The target is the UPF0235 protein DRN74_01475 from a Micrarchaeota archaeon.

Target sequence: MIKEIREGCLLDVEIKPHSEAFSIEGLDPWQNRVKIRVKASPLKGKANRELLSNLKQIIGADVEIVKGEHSTKKTLLIRAKKGEIKKRLNL

Starting antibody Fv, with VH and VL each numbered sequentially: VH: EVQLVESGGGLVQPGGSLRLSCAASGFTLSDYAMHWVRQAPGKGLEWVAYINTDDGSTSYADSVKGRFTISADTSKNTAYLQMNSLRAEDTAVYYCARSPPDPTDSGVFAYWGQGTLVTVSS VL: DIQMTQSPSSLSASVGDRVTITCRASQSINKFLAWYQQKPGKAPKLLIYSASTLQSGVPSRFSGSRSGTDFTLTISSLQPEDFATYYCQQYGKPPATFGQGTKVEIK

This is the structural model for those sequences.
Amino acid sequence: MIKEIREGCLLDVEIKPHSEAFSIEGLDPWQNRVKIRVKASPLKGKANRELLSNLKQIIGADVEIVKGEHSTKKTLLIRAKKGEIKKRLNL
Amino acid sequence: EVQLVESGGGLVQPGGSLRLSCAASGFTLSDYAMHWVRQAPGKGLEWVAYINTDDGSTSYADSVKGRFTISADTSKNTAYLQMNSLRAEDTAVYYCARSPPDPTDSGVFAYWGQGTLVTVSS
Amino acid sequence: DIQMTQSPSSLSASVGDRVTITCRASQSINKFLAWYQQKPGKAPKLLIYSASTLQSGVPSRFSGSRSGTDFTLTISSLQPEDFATYYCQQYGKPPATFGQGTKVEIK
């Protein structure tokens, strides 16, 4: 789910750490979250750093975690327009 | 080997209650979405209930809302369907089902139990 | 709720025939469609999900395709063990809904 706000967009995601590769798997319509695989373990913020770094590179905009920093279910603030986010994440 | 084994079906009068169990083995229940799907004799398939075993969130078919409750006990690797205020139209084989591992496909029924028959009759 | 219109309701075919079963969704479900096989007295078995992804262990004679809201299951060369009822199921929008089924009889 992508929600537009003044500062950009909020994106609900769920990460799966310890994966073979970083990958944006797409929207799960039953859970209403974008599913993302990360290679790193969740320890010491490694999975979070991988998530944010890859999304910034793919989207070309600042990304931060605003909810769920210590959870596999997160809300991200992405400083970009909804259309650009959908295009870049192939949603 | 992934296995799902339903139990708890039987004959019950209208207005009665039953609790179905779905014992899982070969996987960790909390890693997958779990569903109940039913099939009335000689009829097609009807989705009944869903649980996200990670956060406990649930959803139900309109035909069972307020009467049925899906739950999970991860320590026993078992899902449940509590069925209250049973009606004749609830007569069916009840299957539990697990989603595939693919992250976007929690609404797909990749593995099924053998089913348990619930008969609601006077 | 999204209605799934499955056709035909039944068919008879010979071993070796190409069999096609179709489902149409009443509104867009993207690629989120699954196909199941069910034999008498048994639970359904997943064949295809995500419109065209073959489930592990399913023979390659089964395939799925999508054109908009129209979905097709194809059995390229029917085998005796393919005598069964087939169901489509959408998962693009809860609640999950199924087609009414297609009974495949082998002559």

All structures and effects described here come from computation, not from experiment.

## Variant 1: VH 54 and VL 91

Tryptophan is introduced in place of VH Asp54, which forms a salt bridge with target Lys73 near the like-charged Glu14, and leucine in place of VL Tyr91, which lies against target Trp30 and makes a backbone hydrogen bond to it. The variant ranks far below the starting design, which remains the incumbent. No reliable complex emerges, possibly because both a charge pair and an aromatic contact are removed.

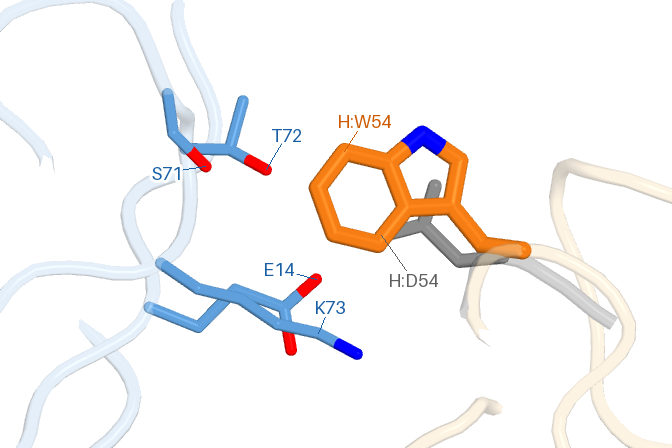
Tryptophan in place of VH Asp54, overlaid on the incumbent's pose near target Glu14 and Lys73, with the old side chain gray, the new one orange and target residues blue. Here and below, any dashes link polar atoms that lie close in one sampled model; a bond that most other predictions lack is treated as absent in the text.

## Variant 2: VH 55 and 107

This variant has tryptophan in place of VH Asp55, another salt-bridge partner of target Lys73, and leucine in place of VH Gly107, which grazes target Trp30. It scores far below the incumbent. Its placement is uncertain, and either lost charge or added bulk could be responsible.

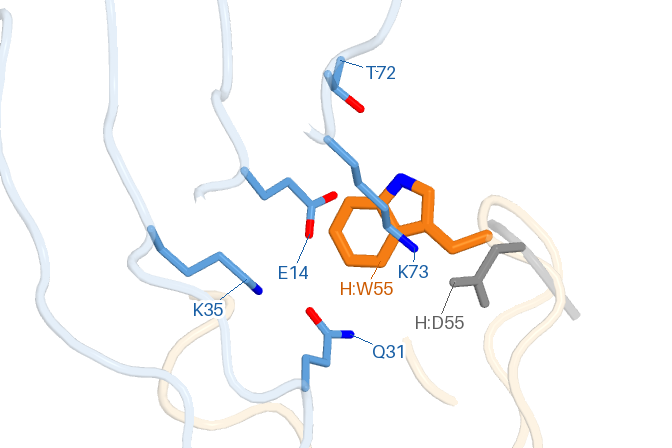
Tryptophan in place of VH Asp55, overlaid on the incumbent's pose near target Glu14 and Lys73.

## Variant 3: VH 55 and VL 96

The mutations are asparagine in place of VH Asp55, paired with target Lys73, and valine in place of VL Ala96, which touches target Trp30. The modelled interaction gets much weaker, with no dependable binding mode. Asparagine keeps aspartate's shape but not its charge, while valine may crowd the target's indole ring.

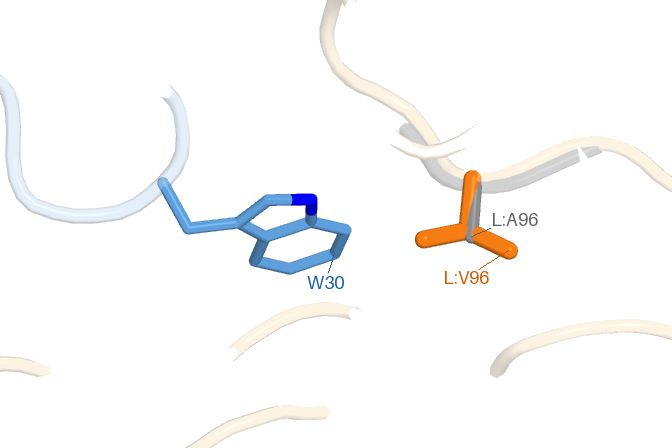
Valine in place of VL Ala96, overlaid on the incumbent's pose beside target Trp30.

## Variant 4: VL 92 and 94

Leucine appears in place of both VL Gly92, at the edge of target Pro29, and VL Pro94, which rests against target Trp30. The variant ranks far lower and cannot be positioned reliably. Glycine and proline both have unusual backbone preferences, so CDR-L3 may lose its shape.

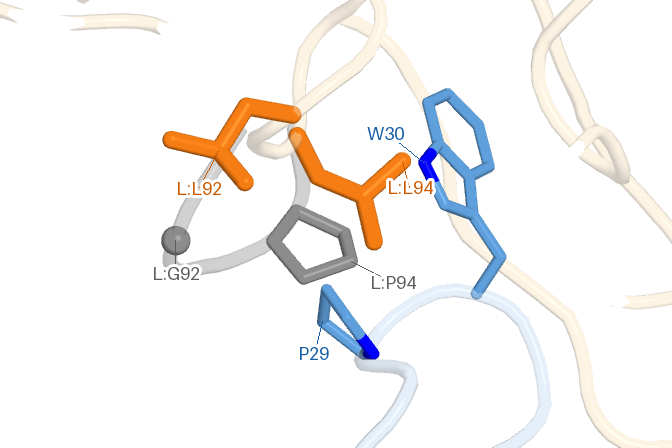
Leucine in place of VL Gly92 and Pro94, with target Pro29 and Trp30.

## Variant 5: VH 107 and VL 94

Aspartate in place of VH Gly107 accompanies valine in place of VL Pro94; the old residues touch target Trp30, the glycine only lightly. The result scores far below the incumbent, and its geometry is unresolved. A charged side chain may fit poorly in the confined space beside the indole.

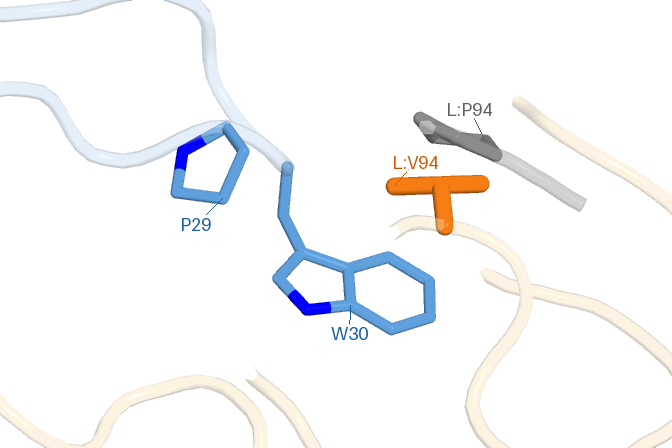
Valine in place of VL Pro94, with target Pro29 and Trp30.

## Variant 6: VH 50 and 107

Histidine is tested in place of VH Tyr50, which contacts target Trp30 and hydrogen-bonds to Gln31, with arginine in place of VH Gly107, also near that tryptophan. The variant ranks far lower and yields no trustworthy complex. Nonpolar, acidic and basic replacements at VH 107 all accompany large losses, suggesting little room there, although none is tested alone.

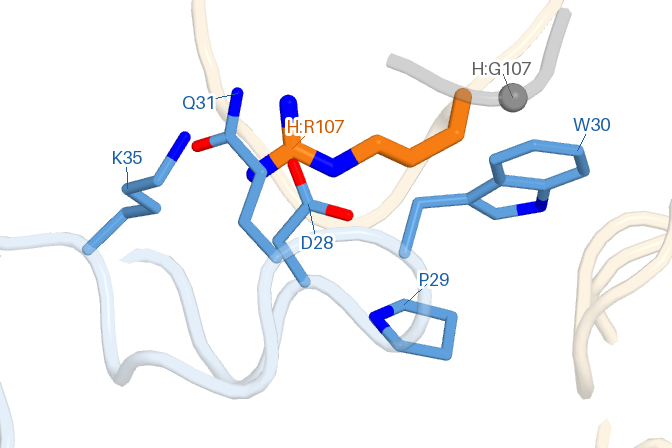
Arginine in place of VH Gly107, overlaid on the incumbent's pose near target Asp28, Trp30 and Gln31.

## Variant 7: VH 54 and 106

Here arginine stands in place of VH Asp54, a partner of target Lys73, and glycine in place of VH Ser106, which hydrogen-bonds to target Asp28. The modelled interaction becomes far weaker, and the arrangement is uncertain. Arginine could repel the lysine, and glycine has no hydroxyl to offer the aspartate.

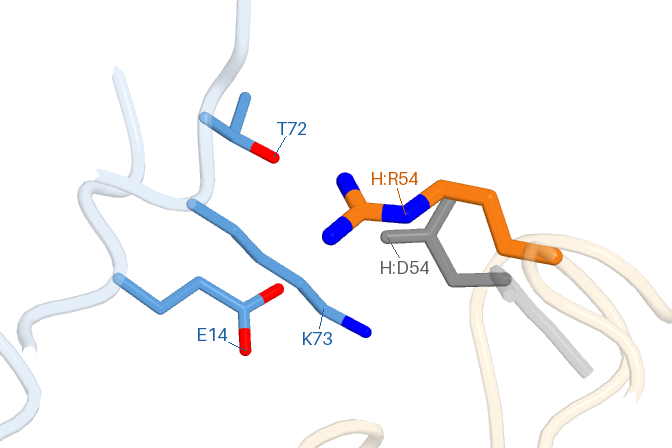
Arginine in place of VH Asp54, overlaid on the incumbent's pose near target Glu14 and Lys73.

## Variant 8: VH 52 and 106

The variant carries tyrosine in place of VH Asn52, in marginal contact with target Gln31 and Lys73, and proline in place of VH Ser106, bonded to target Asp28. It scores far below the incumbent, without a well-defined binding mode. Proline cannot donate a hydrogen bond, and tyrosine may be too large for its site.

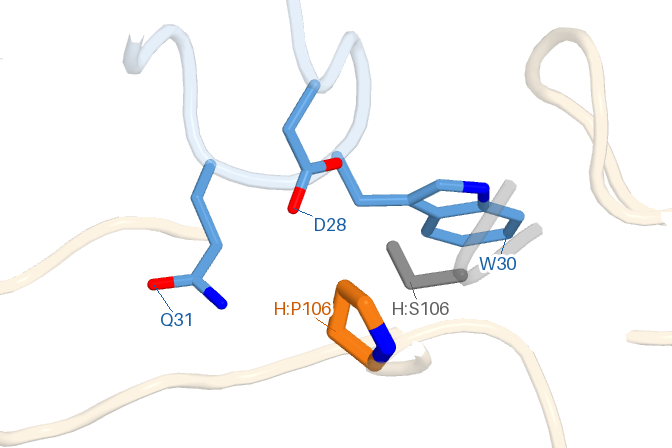
Proline in place of VH Ser106, with target Asp28, Trp30 and Gln31.

## Variant 9: VH 54 and VL 94

Glutamine in place of VH Asp54, which pairs with target Lys73, is combined with valine in place of VL Pro94, beside target Trp30. The variant ranks lower, so the starting design stays the incumbent.

The binder shifts: VH Gln54 hydrogen-bonds to target Lys73, VL Val94 contacts target Pro29 and Trp30, and VH Asp102 gains salt bridges to target Lys16 and Arg37. These gains apparently do not offset the lost salt bridges to Lys73 and the lost bond from VH Tyr50 to target Gln31. Since this variant shares VL Val94 with variant 5, the larger drop there probably involves VH Asp107.

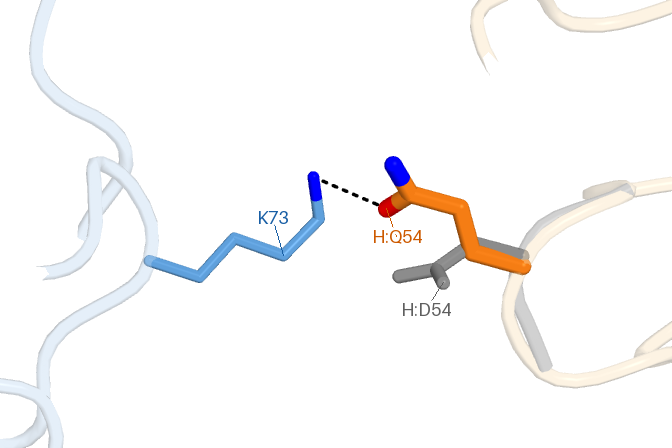
Glutamine in place of VH Asp54 beside target Lys73, with the old binder overlaid on the new pose.

## Variant 10: VH 104 and VL 92

Serine goes in place of VH Thr104, which lies along target Glu25, Gly26 and Leu27, and alanine in place of VL Gly92, just reaching target Pro29. The variant ranks far lower, and no convincing complex forms. The loss of threonine's methyl group may loosen the fit against the target strand.

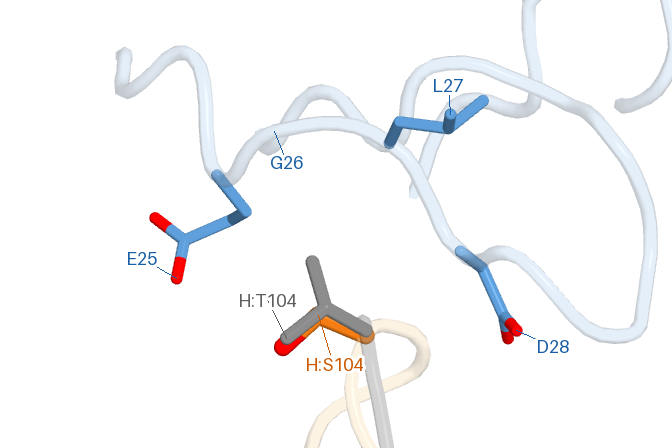
Serine in place of VH Thr104, overlaid on the incumbent's pose along target Glu25 to Asp28.

## Variant 11: VH 54 and 103

Glutamate is introduced in place of VH Asp54, which sits between target Lys73 and Glu14. Isoleucine goes in place of VH Pro103, which contacts target Glu25, Lys35 and Arg37 and makes a backbone hydrogen bond to Lys35. The modelled interaction gets much stronger, and this variant becomes the incumbent.

VH Glu54 forms a salt bridge with target Lys16 instead and escapes the close approach to Glu14, while VH Ile103 keeps the proline's contacts. VH Asp31 also pairs with target Lys16, VH Asn52 hydrogen-bonds to target Glu14, and VH Thr104 reaches target Lys35, although VL Tyr91 loses its packing against target Trp30. The longer acid may match the local charges better, and isoleucine may better cover the aliphatic stems of the target's charged side chains; their contributions cannot be separated.

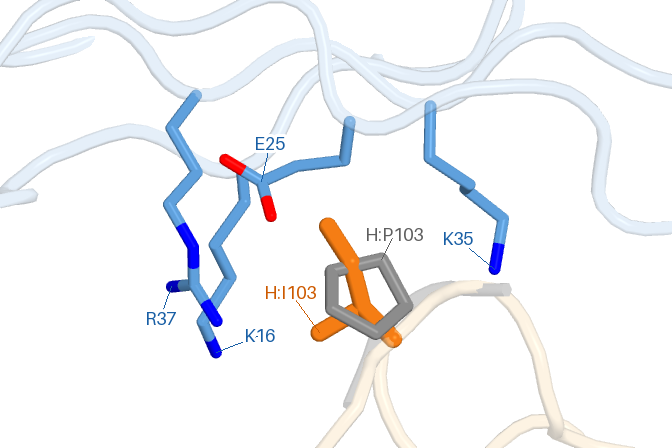
Isoleucine in place of VH Pro103, with target Glu25, Lys35 and Arg37.

## Variant 12: VH 54 and VL 91

The mutations are leucine in place of VH Glu54, paired with target Lys16, and aspartate in place of VL Tyr91, now against target Pro29. The variant scores far below the incumbent and has no reliable placement. A nonpolar group where a salt bridge stood and a charge where a ring stood are both plausible causes.

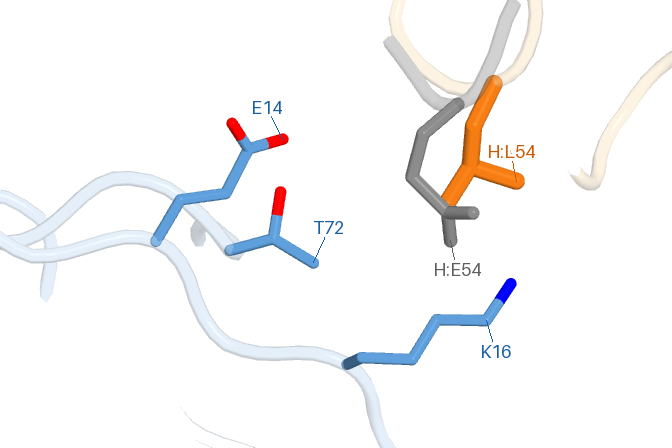
Leucine in place of VH Glu54, overlaid on the incumbent's pose near target Glu14, Lys16 and Thr72.

## Variant 13: VH 50 and 52

Phenylalanine is tested in place of VH Tyr50, which touches target Trp30 and hydrogen-bonds to Gln31, with aspartate in place of VH Asn52, bonded to target Glu14. The variant ranks higher, and both mutations are carried forward.

VH Phe50 lies against target Trp30 and Gln31, while VH Asp52 takes over the hydrogen bond to Gln31 and adds a salt bridge to target Lys73. That charge pair may outweigh the acid's proximity to target Glu14, and the tyrosine hydroxyl appears dispensable in this combination.

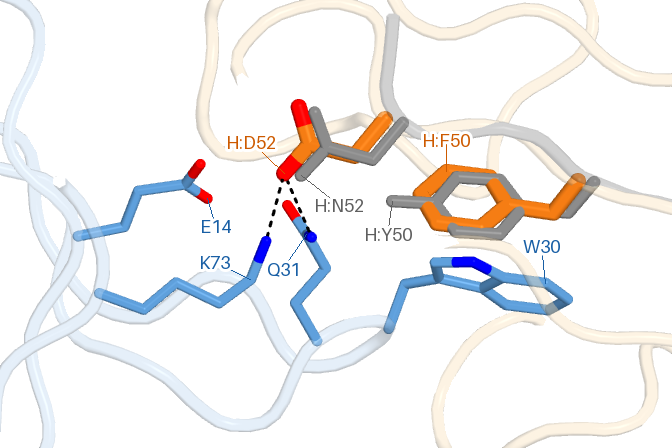
Phenylalanine in place of VH Tyr50 and aspartate in place of VH Asn52, with target Glu14, Trp30, Gln31 and Lys73.

## Variant 14: VH 104 and VL 92

Valine in place of VH Thr104, which spans target Glu25 to Asp28 and Lys35, accompanies asparagine in place of VL Gly92, on the fringe of target Pro29. This variant scores above the incumbent and succeeds it.

VH Val104 keeps the same partners, and VL Asn92 only brushes target Pro29 and Trp30, so the contacts do not explain the gain. Valine preserves threonine's branched shape and may be easier to bury without a hydroxyl.

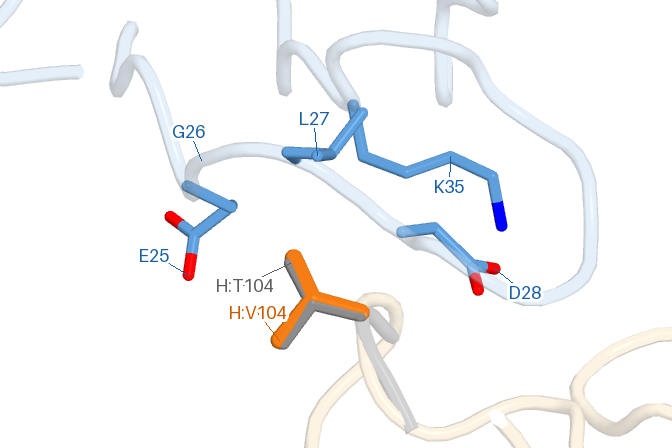
Valine in place of VH Thr104, with target Glu25 to Asp28 and Lys35.

## Variant 15: VL 32 and 95

Tryptophan appears in place of both VL Phe32, which rests on target Pro29, and VL Pro95, which scarcely meets target Trp30. The modelled interaction gets much weaker. Both new residues keep those contacts and VL Tyr91 regains target Trp30, so the contacts leave the loss unexplained. Removing the proline may strain CDR-L3.

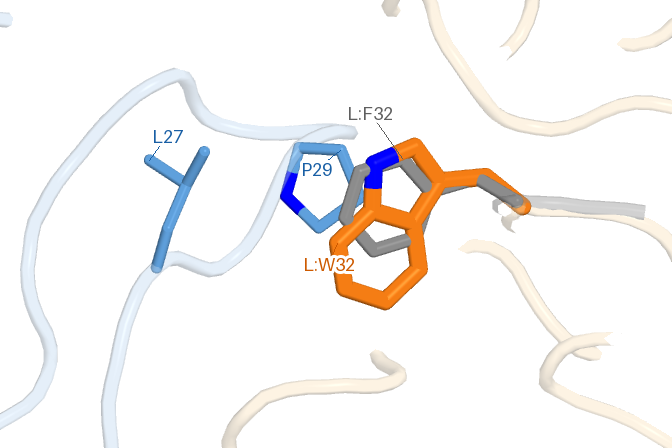
Tryptophan in place of VL Phe32, with target Leu27 and Pro29.

## Variant 16: VH 52 and 54

Alanine goes in place of VH Asp52, bonded to target Gln31 and Lys73, and glutamine in place of VH Glu54, which pairs with target Lys16 and touches Thr72. The variant ranks far lower.

VH Ala52 only grazes target Gln31, and VH Gln54 lies against target Lys73. A new hydrogen bond from VH Ser106 to target Gln31 apparently cannot compensate for the missing salt bridges.

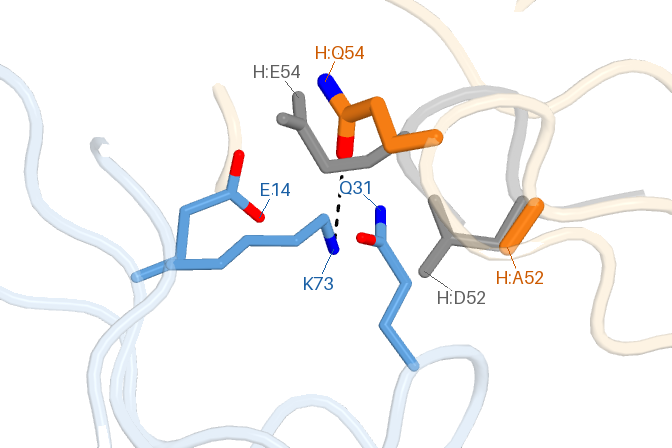
Alanine in place of VH Asp52 and glutamine in place of VH Glu54, with target Glu14, Gln31 and Lys73 and the old binder overlaid on the new pose.

## Variant 17: VH 104 and VL 94

The variant has histidine in place of VH Val104, which lines target Glu25 to Asp28 and Lys35, and tryptophan in place of VL Pro94, against target Trp30. It scores far below the incumbent, with no dependable geometry. Either ring may be too large for a closely fitted site.

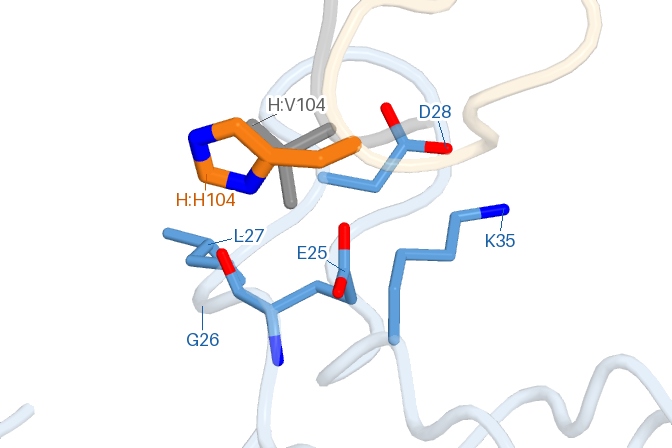
Histidine in place of VH Val104, with target Glu25 to Asp28 and Lys35.

## Variant 18: VH 50 and VL 32

Tyrosine returns in place of VH Phe50, beside target Trp30 and Gln31, with glutamate in place of VL Phe32, against target Pro29. The variant ranks far lower, and its binding mode is unresolved. Earlier incumbents accommodate the tyrosine, so the charge beside the target proline is the likelier cause, though the restored hydroxyl could now compete with VH Asp52.

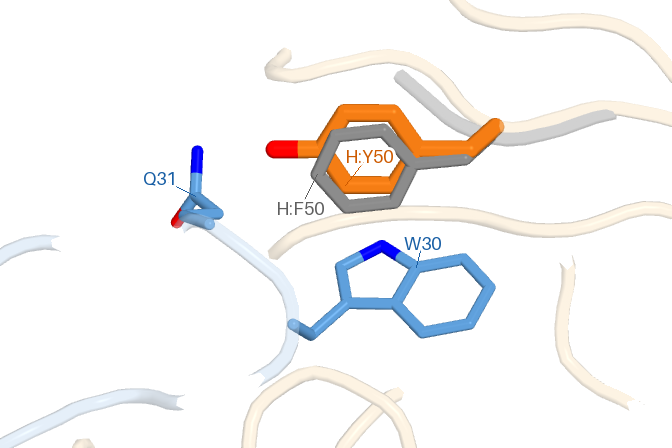
Tyrosine in place of VH Phe50, overlaid on the incumbent's pose beside target Trp30 and Gln31.

## Final design and target preferences

Variant 14 is the best design overall, ranking far above the start with a confidently predicted interface. Its mutations give VH Phe50, Asp52, Glu54, Ile103 and Val104, and VL Asn92.

Final sequence: VH: EVQLVESGGGLVQPGGSLRLSCAASGFTLSDYAMHWVRQAPGKGLEWVAFIDTEDGSTSYADSVKGRFTISADTSKNTAYLQMNSLRAEDTAVYYCARSPPDIVDSGVFAYWGQGTLVTVSS VL: DIQMTQSPSSLSASVGDRVTITCRASQSINKFLAWYQQKPGKAPKLLIYSASTLQSGVPSRFSGSRSGTDFTLTISSLQPEDFATYYCQQYNKPPATFGQGTKVEIK

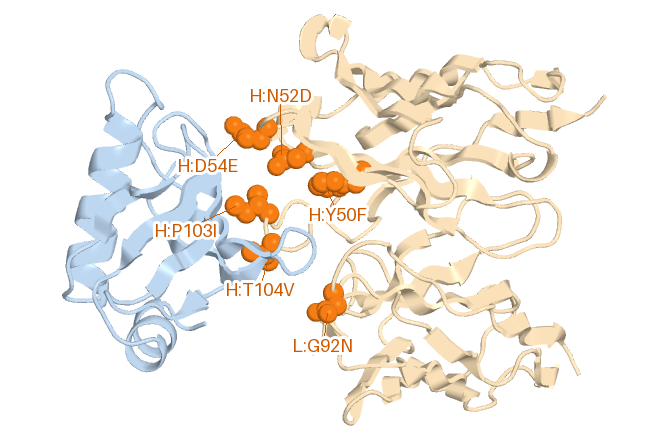
The final complex, with the target pale blue, the binder pale orange and side chains that differ from the start as orange spheres.

The predictions favor a snug, largely nonpolar enclosure for target Pro29 and Trp30. VH His35, Trp47 and Phe50, with VL Pro94 and Ala96, surround the tryptophan, while the rings of VL Phe32 and Tyr91 meet the proline.

They also favor acids facing the target lysines, despite nearby Glu14: VH Asp31 and Glu54 for target Lys16, and VH Asp52 and Asp55 for target Lys73. The target strands bearing Glu25 to Asp28, Lys35 and Arg37 suit branched aliphatic residues at VH 103 and 104, supported by the backbone bond to Lys35 and the bond from VH Ser106 to target Asp28.

Because every mutation is tested with a partner, individual preferences remain inferences. The predictions disfavor neutralizing or reversing the CDR-H2 acids, adding a side chain at VH 107, shrinking VH 104 or giving it a ring, replacing VL Pro94 or Pro95, and exchanging the aromatic residues beside target Pro29 for acids.